# Recognizing a flavin reductase with an antibody Fv

A surface that mixes charged, polar and greasy side chains sets a binder a difficult problem: it must cover the nonpolar patches without stranding a charge or a hydrogen-bonding group. The site on this flavin reductase from Micromonosporaceae was such a surface, built from short helical stretches and loops. The binder was an antibody Fv, with chains VH and VL. Every structure and every conclusion about binding here came from computational prediction, not measurement.

Target sequence, possibly one domain of the protein: MSLHVPTRPSWACAGCGHAWPCSDSRQQLTIEYADARVSLSIYLATNMVEAMTDLPAGHGGDLRWRFLGWL

Starting design: VH: EVQLVESGGGLVQPGRSLTLSCGASGFTFSDDQMHWVRQAPGKGLEWVSGINGNGLFAGYADSVKGRFIISRDNAKNSLYLHMRSLTAEDTALYYCAKDPGDGSSPTGVLEYWGQGTLVTVSS VL: QSVLTQPPSVSAAPGQKVAISCSGSTSNFGNYYISWYQQFPGTAPKLLLYDNKKRPSGIPDRFSGSKSGTSATLGITGLQTGDEAVYFCSTEDNEYARILFGGGTKLTVL

Computed backbone of the complex, before any changes:
């Protein structure tokens, strides 16, 4: 199983090179956190906040949907 | 059975506002992402907006960002699209669609669709 | 710029088979999960396939899907006049999690 974790500052997936959370990471996180939805939300929100410091300003609403809207 | 029924469409003048509604039944409404997808007459499908199950996060197509607001009322099993500053390019049949968004599979799969409500923006 | 490109139309005779292509213009197409929708005139789209090849309940196995490289394919065998419709491919944009549709392919069964 490839590591589908974010790289900084681009927030591309280390495993596939696509924008994280990529499709594979979403599937893996869903399995890992199957009974821990709040913990998953916190993990993703923490990463979203870090991404806001690395990525261009003015995309905050898009990042909320990207990181948290799939839950 | 899952049912999605859109309403609120009609003929409006450019620059005006309109609110679309979608009544949902046959499933636990608050579990699923809901989406609006539109289809201009004789044209293809365009995703307009999505909202997650608890209503806290929404996404929008660039063509409507800043003008449209998606919302939901889980107590009423209802989805809304508030549209402002309408132009002729917004003329379309607007569908409400259900995405299971339960985290067990990738999202973005529009499992069930309503029949649509027509919005015509014309002088 | 369309991420998903489909031929505008295809045709085949009843009983035959047809393939409808859906091409991605991005190098990350291989990680996308492709869905297909069927739309008859005057009706809403209906989910036909998801996760590249999975069929929802009620969709017969003569509808099949595959994906390789920068292309996905909807295959229909044993064509019936009732299959005449527009077919859309769809995916979720990895960058902003927006839903994208191909332009649609009109199938004519002659």
């Amino acid at each position: 199983m490839s590591l589908h974790v974010p790289t900084r500052p681009s927030w591309a997936c280390a495993g596939c090179g696509h924008a994280w959370p990529c499709s594979d990471s979403r599937q893996q996180l869903t399995i890992e956190y199957a009974d821990a939805r709040v913990s998953l939300s916190i993990y993703l929100a923490t990463n979203m906040v870090e991404a806001m410091t690395d990525l261009p300003a003015g995309h905050g609403g898009d990042l909320r949907w990207r990181f948290l809207g799939w839950l | 059975e899952v049912q999605l029924v859109e309403s609120g469409g009609g003929l409006v003048q450019p620059g005006r506002s309109l609110t679309l509604s979608c009544g949902a039944s046959g499933f636990t409404f608050s579990d699923d992402q809901m989406h609006w997808v539109r289809q201009a007459p004789g044209k293809g499908l365009e995703w307009v907006s999505g909202i997650n199950g608890n209503g806290l996060f929404a996404g929008y197509a660039d063509s409507v960002k800043g003008r449209f607001i998606i919302s939901r009322d889980n107590a009423k099993n209802s989805l809304y699209l508030h549209m402002r500053s309408l132009t002729a390019e917004d003329t379309a049949l607007y569908y409400c669609a259900k995405d299971p968004g339960d985290g067990s599979s990738p999202t973005g799969v529009l499992e069930y669709w309503g029949q649509g409500t027509l919005v015509t923006v014309s002088s | 710029q369309s991420v998903l490109t489909q031929p505008p139309s295809v045709s085949a005779a009843p009983g035959q088979k047809v393939a409808i292509s859906c091409s991605g213009s991005t190098s990350n197409f291989g990680n996308y999960y492709i869905s297909w929708y069927q739309q008859f005139p005057g009706t809403a789209p209906k989910l036909l396939l998801y996760d590249n090849k999975k069929r929802p309940s009620g969709i017969p196995d003569r509808f099949s899907g595959s994906k390789s490289g920068t292309s996905a394919t909807l295959g229909i065998t044993g064509l019936q006049t009732g299959d005449e419709a527009v077919y859309f491919c769809s995916t979720e944009d990895n960058e902003y999690a927006r839903i994208l549709f191909g332009g649609g392919t009109k199938l004519t069964v002659l």

Residues are numbered sequentially along each chain, not by an antibody convention. At the start, VL loops met the target around H18, S23 and W65, while VH reached target T30 and the C-terminal residues. Salt bridges joined VH K65 to target D62 and VL E92 to target R26. Each mutant was compared with the working design, the best so far, and its replacements were carried forward only where stated.

## 1. VL positions 28, 31 and 94

VL N28->K + VL N31->Y + VL N94->L was predicted to come out level with the working design. VL N28 and N31, in CDR-L1, had hydrogen-bonded to target H18, and VL N94, in CDR-L3, to target S23. The mutant could not be placed reliably, so it remained unclear why losing these amides cost so little.

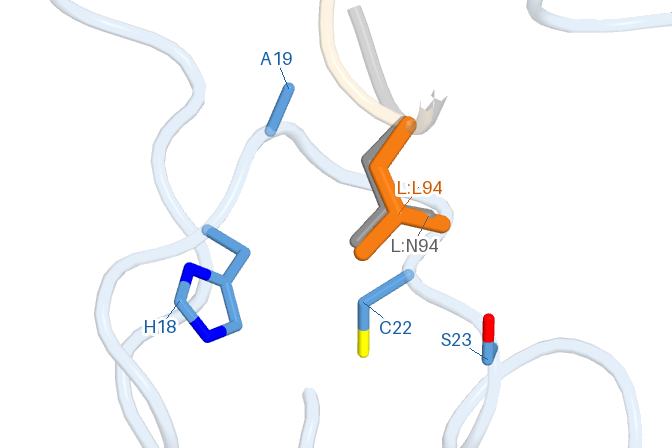
VL N94->L, with the mutant laid onto the earlier pose, near target H18, A19, C22 and S23; in close-ups the old side chain is gray, the new one orange and the target blue. Each close-up shows one of several predicted models, with close polar atoms joined by dashes; the discussion ignores those that don't recur across predictions.

## 2. VL position 94

With VL N94->Y, predicted affinity was maintained. The hydrogen bond to target S23 disappeared, and the tyrosine only grazed target A19, R26 and R66. Elsewhere, VH F57 gained contact with target W65. The bond to S23 was probably dispensable, or its loss was offset.

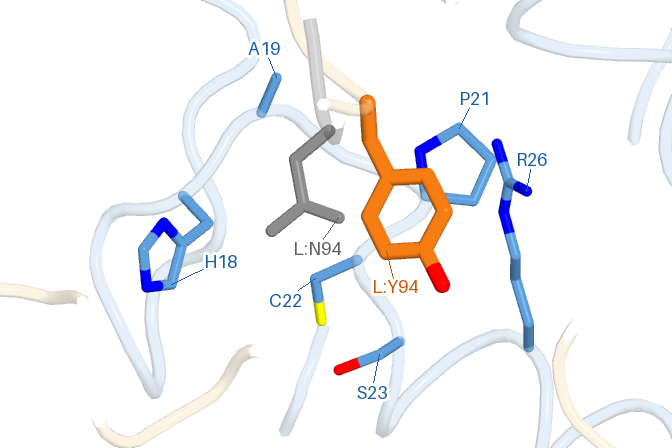
VL N94->Y beside target H18, A19, P21, C22, S23 and R26.

## 3. VH position 50

The VH G50->L mutant was expected to bind less tightly than the working design. This CDR-H2 glycine lay at the fringe of target W65, and the mutant's placement was uncertain. Having no side chain, glycine may have left room that the indole ring or neighboring antibody residues needed.

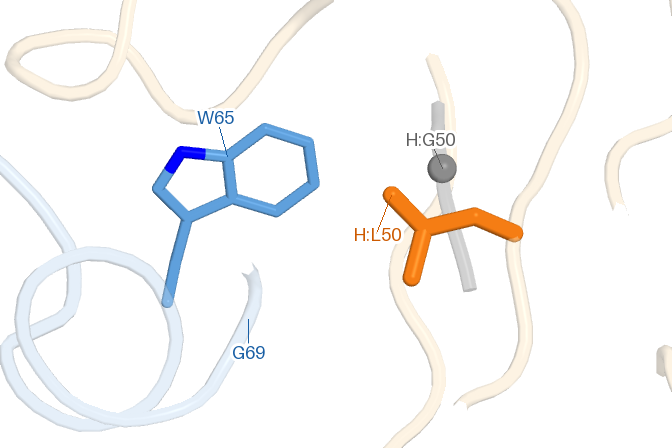
VH G50->L with target W65 and G69.

## 4. VL position 95

When VL E95->I was introduced, the predicted verdict was a large improvement, and the mutant became the working design. The CDR-L3 glutamate had only brushed target A19 and R66, forming no salt bridge. Isoleucine rested against target L55, and its backbone hydrogen-bonded to target R66. A nonpolar side chain plausibly suited this spot better than a carboxylate, which is costly to strip of water.

The whole pose also shifted. VH Q33 gained contact with target W65, VH N52 bonded to the backbone of target L71, and VL Y33 bonded to target H18. Lost were the contacts of VH F57 with target R64, VH G103 with target T30, and VL N31 with target C16. The benefit may therefore have extended beyond the isoleucine itself.

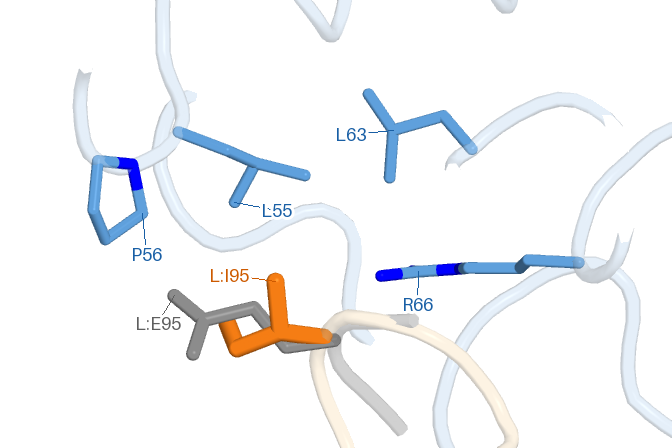
VL E95->I, with the old binder laid onto the new pose, near target L55, P56, L63 and R66.

## 5. VH positions 58 and 106, VL position 96

VH A58->V + VH P106->N + VL Y96->I fell far behind the working design in the prediction. VH A58 had skirted target W65, VH P106 had no steady partner, and VL Y96 had lain against target D62 and L63. Losing the aromatic ring was one possible cause, but no dependable pose emerged and the three effects could not be separated.

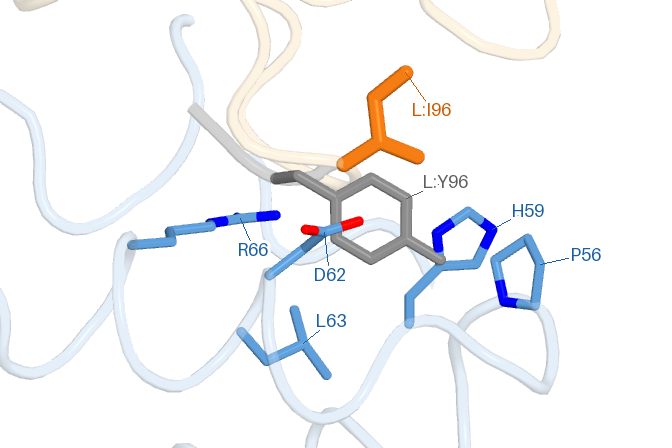
VL Y96->I among target P56, H59, D62, L63 and R66.

## 6. VH position 51

With VH I51->K, predicted affinity worsened sharply. The isoleucine had made only glancing contact with target W65, and the mutant's position was unresolved. This residue usually faces into the antibody domain, so a charge here may have unsettled CDR-H2.

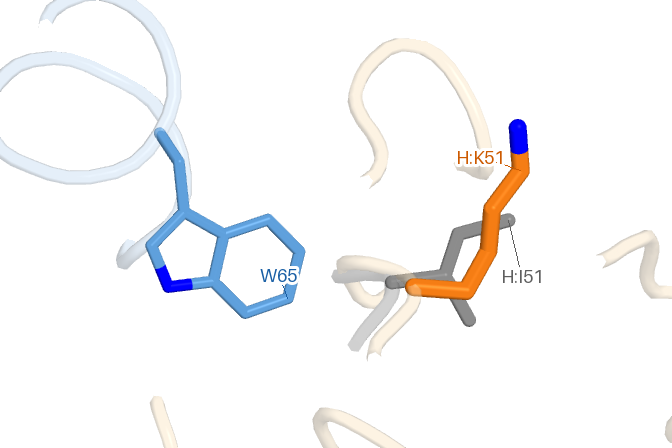
VH I51->K near target W65.

## 7. VH position 59

The VH G59->F mutant was expected to bind far less tightly than the working design. Like VH G50, this CDR-H2 glycine bordered target W65. No trustworthy pose was obtained, but a phenyl ring may have crowded the space around the tryptophan.

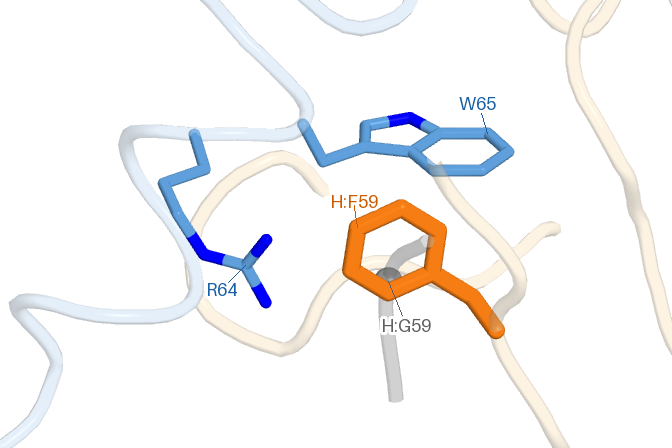
VH G59->F beside target R64 and W65.

## 8. VH position 57, VL positions 32 and 95

For VH F57->L + VL Y32->M + VL I95->P, the computed verdict was severe impairment. VH F57 had covered target L68, VL Y32 had grazed target H18, and VL I95 had engaged target L55 and R66. Proline lacks an amide hydrogen and restricts the backbone, so it could have disturbed CDR-L3. Without a reliable pose or separate mutants, that remained conjecture.

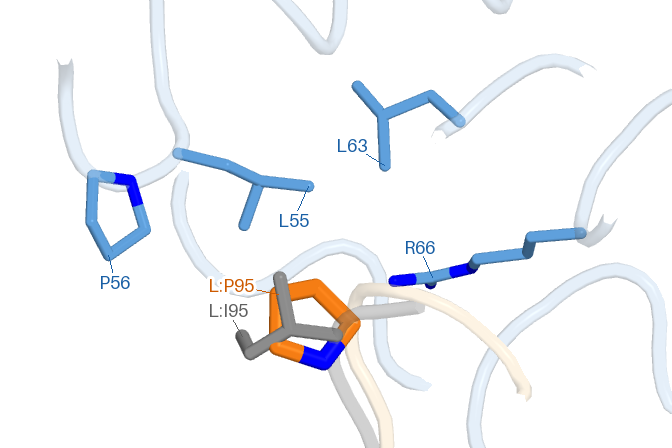
VL I95->P, with the mutant laid onto the earlier pose, near target L55, P56, L63 and R66.

## 9. VH position 35, VL positions 29 and 32

VH H35->D + VL F29->W + VL Y32->R was predicted to trail the working design by a wide margin. VH H35, in CDR-H1, had pressed against target W65; VL F29 had no consistent contact, and VL Y32 was peripheral to target H18. Either a carboxylate beside the indole or a distorted CDR-L1 could have been responsible, but the structure was too uncertain to tell.

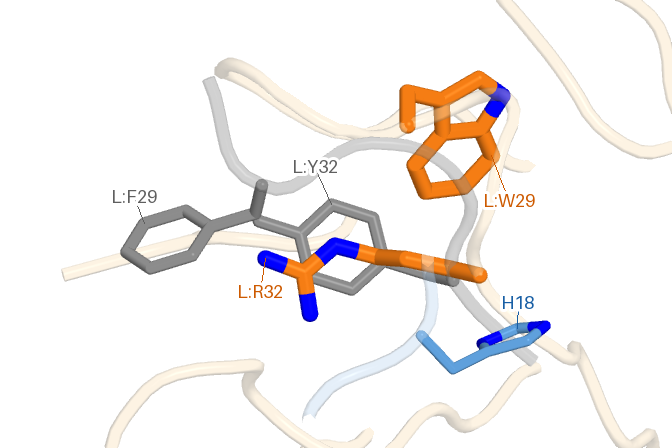
VL Y32->R and VL F29->W with target H18.

## 10. VL position 33

With VL Y33->H, computed affinity held steady. Histidine both touched and hydrogen-bonded to target H18, as tyrosine had, suggesting that either polar ring could serve. VH W47 gained contact with target W65 and VH T107 with target R26, while VH D62 came close to the like-charged target D62. These changes may have balanced out.

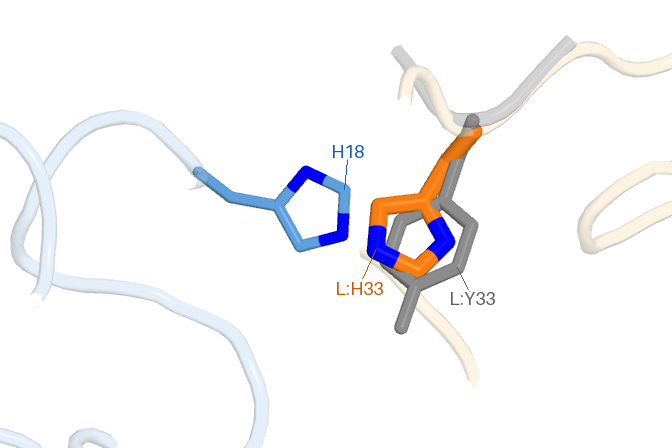
VL Y33->H next to target H18.

## 11. VH position 57

The VH F57->S mutant was expected to bind less tightly than the working design. Serine still touched target L68, and VH W47 gained contact with target W65. A small polar side chain, however, probably shielded the leucine less well than a phenyl ring had.

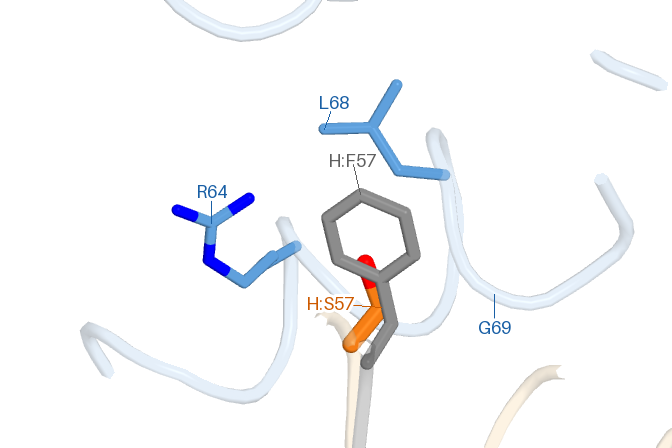
VH F57->S near target R64, L68 and G69.

## 12. VH positions 51 and 107, VL position 31

For VH I51->L + VH T107->P + VL N31->Q, the predicted verdict was improvement, and all three replacements entered the working design. VH L51 stayed marginal to target W65 and, unlike lysine, preserved the position's nonpolar character. In CDR-H3, VH T107 had scarcely reached target R26, whereas proline fitted against both S23 and R26. VL Q31 kept the backbone hydrogen bond to target H18 and added close contact with it.

VH W47 also met target W65, and VL Y33 exchanged its bond to target H18 for one to the backbone of target S23. Closer packing was a plausible explanation, though no single replacement could be credited.

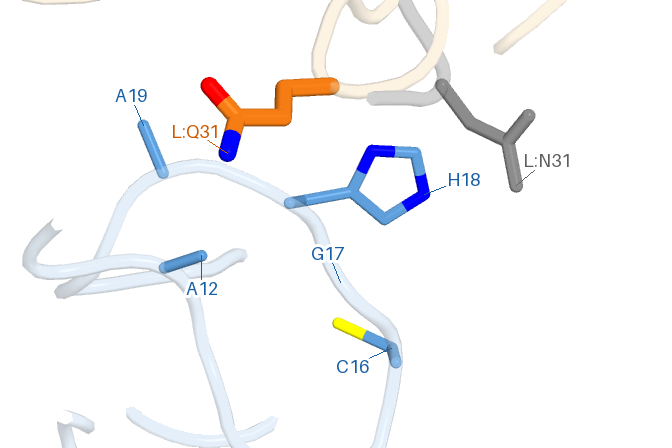
VL N31->Q with target A12, C16, G17, H18 and A19.

## 13. VL position 96

VL Y96->N came out far behind the working design in the prediction. By now the tyrosine hydrogen-bonded to the backbone of target P56 and G58 and spread across target G58, G61, D62 and L63. Asparagine touched only target H59 and D62. New contact between VL N94 and target A19 apparently could not make up for the lost coverage.

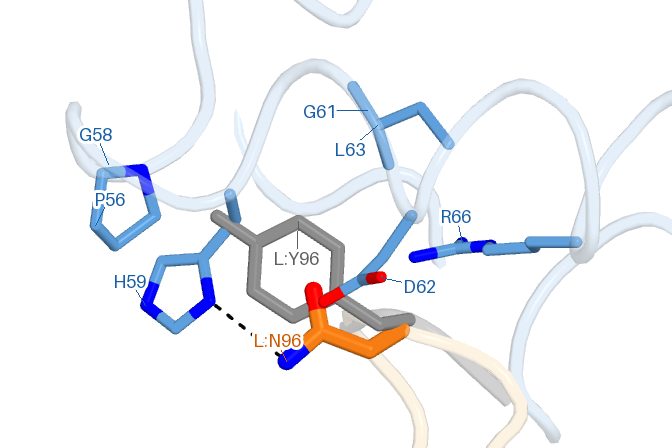
VL Y96->N among target P56, G58, H59, G61, D62, L63 and R66.

## 14. VL position 96

With VL Y96->W, predicted affinity was essentially unchanged. Tryptophan lost the tyrosine's hydrogen bonds but covered target A57, G58, D62 and L63. Broad aromatic contact with this glycine-rich stretch thus seemed to matter more than the hydroxyl.

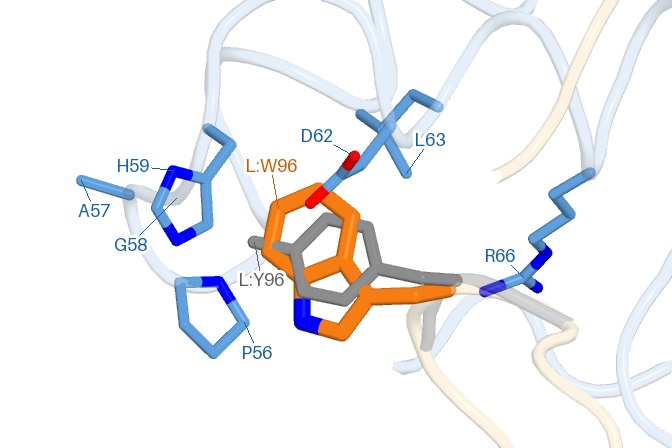
VL Y96->W among target P56, A57, G58, H59, D62, L63 and R66.

## 15. VH position 53

The VH G53->R mutant was expected to bind about as tightly as the working design. Arginine lay against target L71, which the CDR-H2 glycine had hardly reached. The gain was perhaps canceled elsewhere: VH W47 lost contact with target W65, VL Q31 packed less closely with target H18, and VL Y33 lost its bond to target S23.

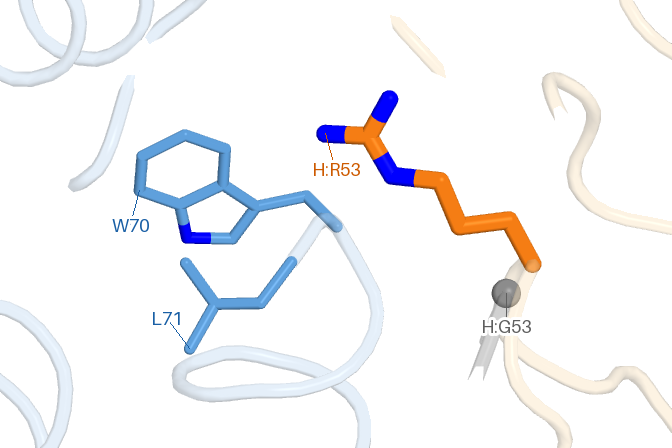
VH G53->R beside target W70 and L71.

## 16. VL position 96

For VL Y96->S, the computed verdict was impairment. Of the tyrosine's partners, serine retained only target D62, although VH F57 regained target R64. This again pointed to a need for a large ring. The contacts did not explain why serine fared less badly than asparagine.

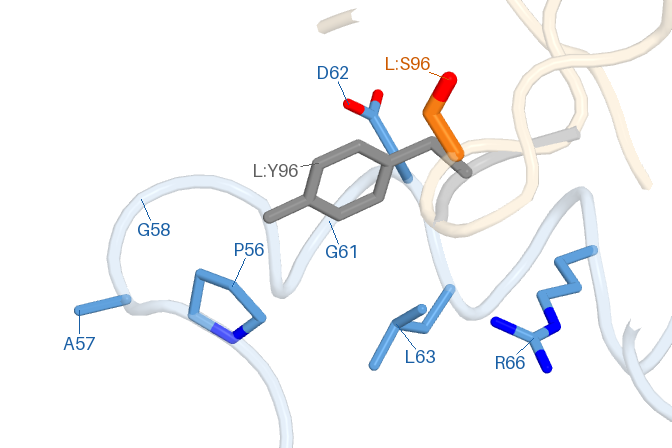
VL Y96->S among target P56, A57, G58, G61, D62, L63 and R66.

## 17. VH positions 50 and 53, VL position 94

VH G50->D + VH G53->V + VL N94->F was predicted to fall far behind the working design. The glycines had bordered target W65 and L71, respectively, and the backbone of VL N94 had bonded to target R66. The mutant's pose was indeterminate. Earlier single replacements had been tolerated at VH 53 and VL 94 but not at VH 50, making the aspartate a suspect, though an unproven one.

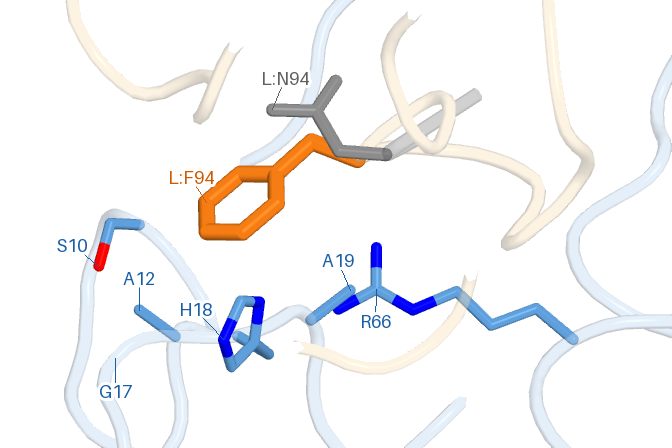
VL N94->F near target S10, A12, G17, H18, A19 and R66.

## 18. VH position 104

With VH S104->P, predicted affinity improved, and the replacement was kept. The CDR-H3 serine had only skimmed target S23 and Q27; proline nestled against target R26, Q27 and W70. Neighboring VH S105 gained a backbone hydrogen bond to target R26 and contact with W70. VL Q31 reached target A12 but lost its backbone bond to H18. Proline probably supplied nonpolar surface while holding the loop in a favorable shape.

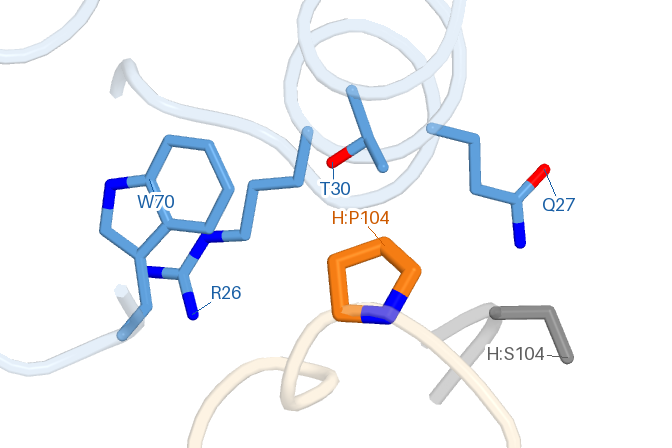
VH S104->P, with the old binder laid onto the new pose, near target R26, Q27, T30 and W70.

## The resulting design

The best design overall carried VH I51->L + VH S104->P + VH T107->P + VL N31->Q + VL E95->I. It was predicted to bind far better than the starting design, with a confidently modelled interface.

Final design: VH: EVQLVESGGGLVQPGRSLTLSCGASGFTFSDDQMHWVRQAPGKGLEWVSGLNGNGLFAGYADSVKGRFIISRDNAKNSLYLHMRSLTAEDTALYYCAKDPGDGPSPPGVLEYWGQGTLVTVSS VL: QSVLTQPPSVSAAPGQKVAISCSGSTSNFGQYYISWYQQFPGTAPKLLLYDNKKRPSGIPDRFSGSKSGTSATLGITGLQTGDEAVYFCSTEDNIYARILFGGGTKLTVL

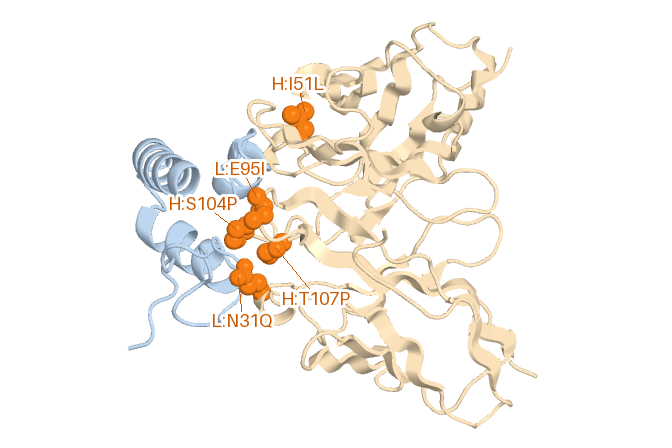
The whole final complex, with the target pale blue, the binder pale orange and side chains that differ from the start as orange spheres.

## What the predictions favored

Target W65 was a hub, contacted by VH Q33, H35 and W47 and hydrogen-bonded to the backbone of VL A97. Around it, the predictions favored glycine at VH 50 and 59 and an aliphatic residue at VH 51. Nearby, they preferred phenylalanine to serine at VH 57, against target L68, while VH Q33 and N52 bonded to the backbone of target G69 and L71.

In CDR-L3, they favored nonpolar isoleucine at VL 95, beside target L55 and P56, and a large aromatic at VL 96, over target D62 and L63. Backbone hydrogen bonds from VL 94 and 95 secured target R66. In CDR-H3, proline suited VH 104, against target R26, Q27 and W70; proline at VH 107 was supported only in combination. Near target H18, either tyrosine or histidine served at VL 33, and glutamine at VL 31 likewise had only joint support.

The predictions argued against added bulk or charge in the CDR-H2 positions bordering target W65, a return to glutamate at VL 95, and small polar side chains in place of the rings at VH 57 and VL 96.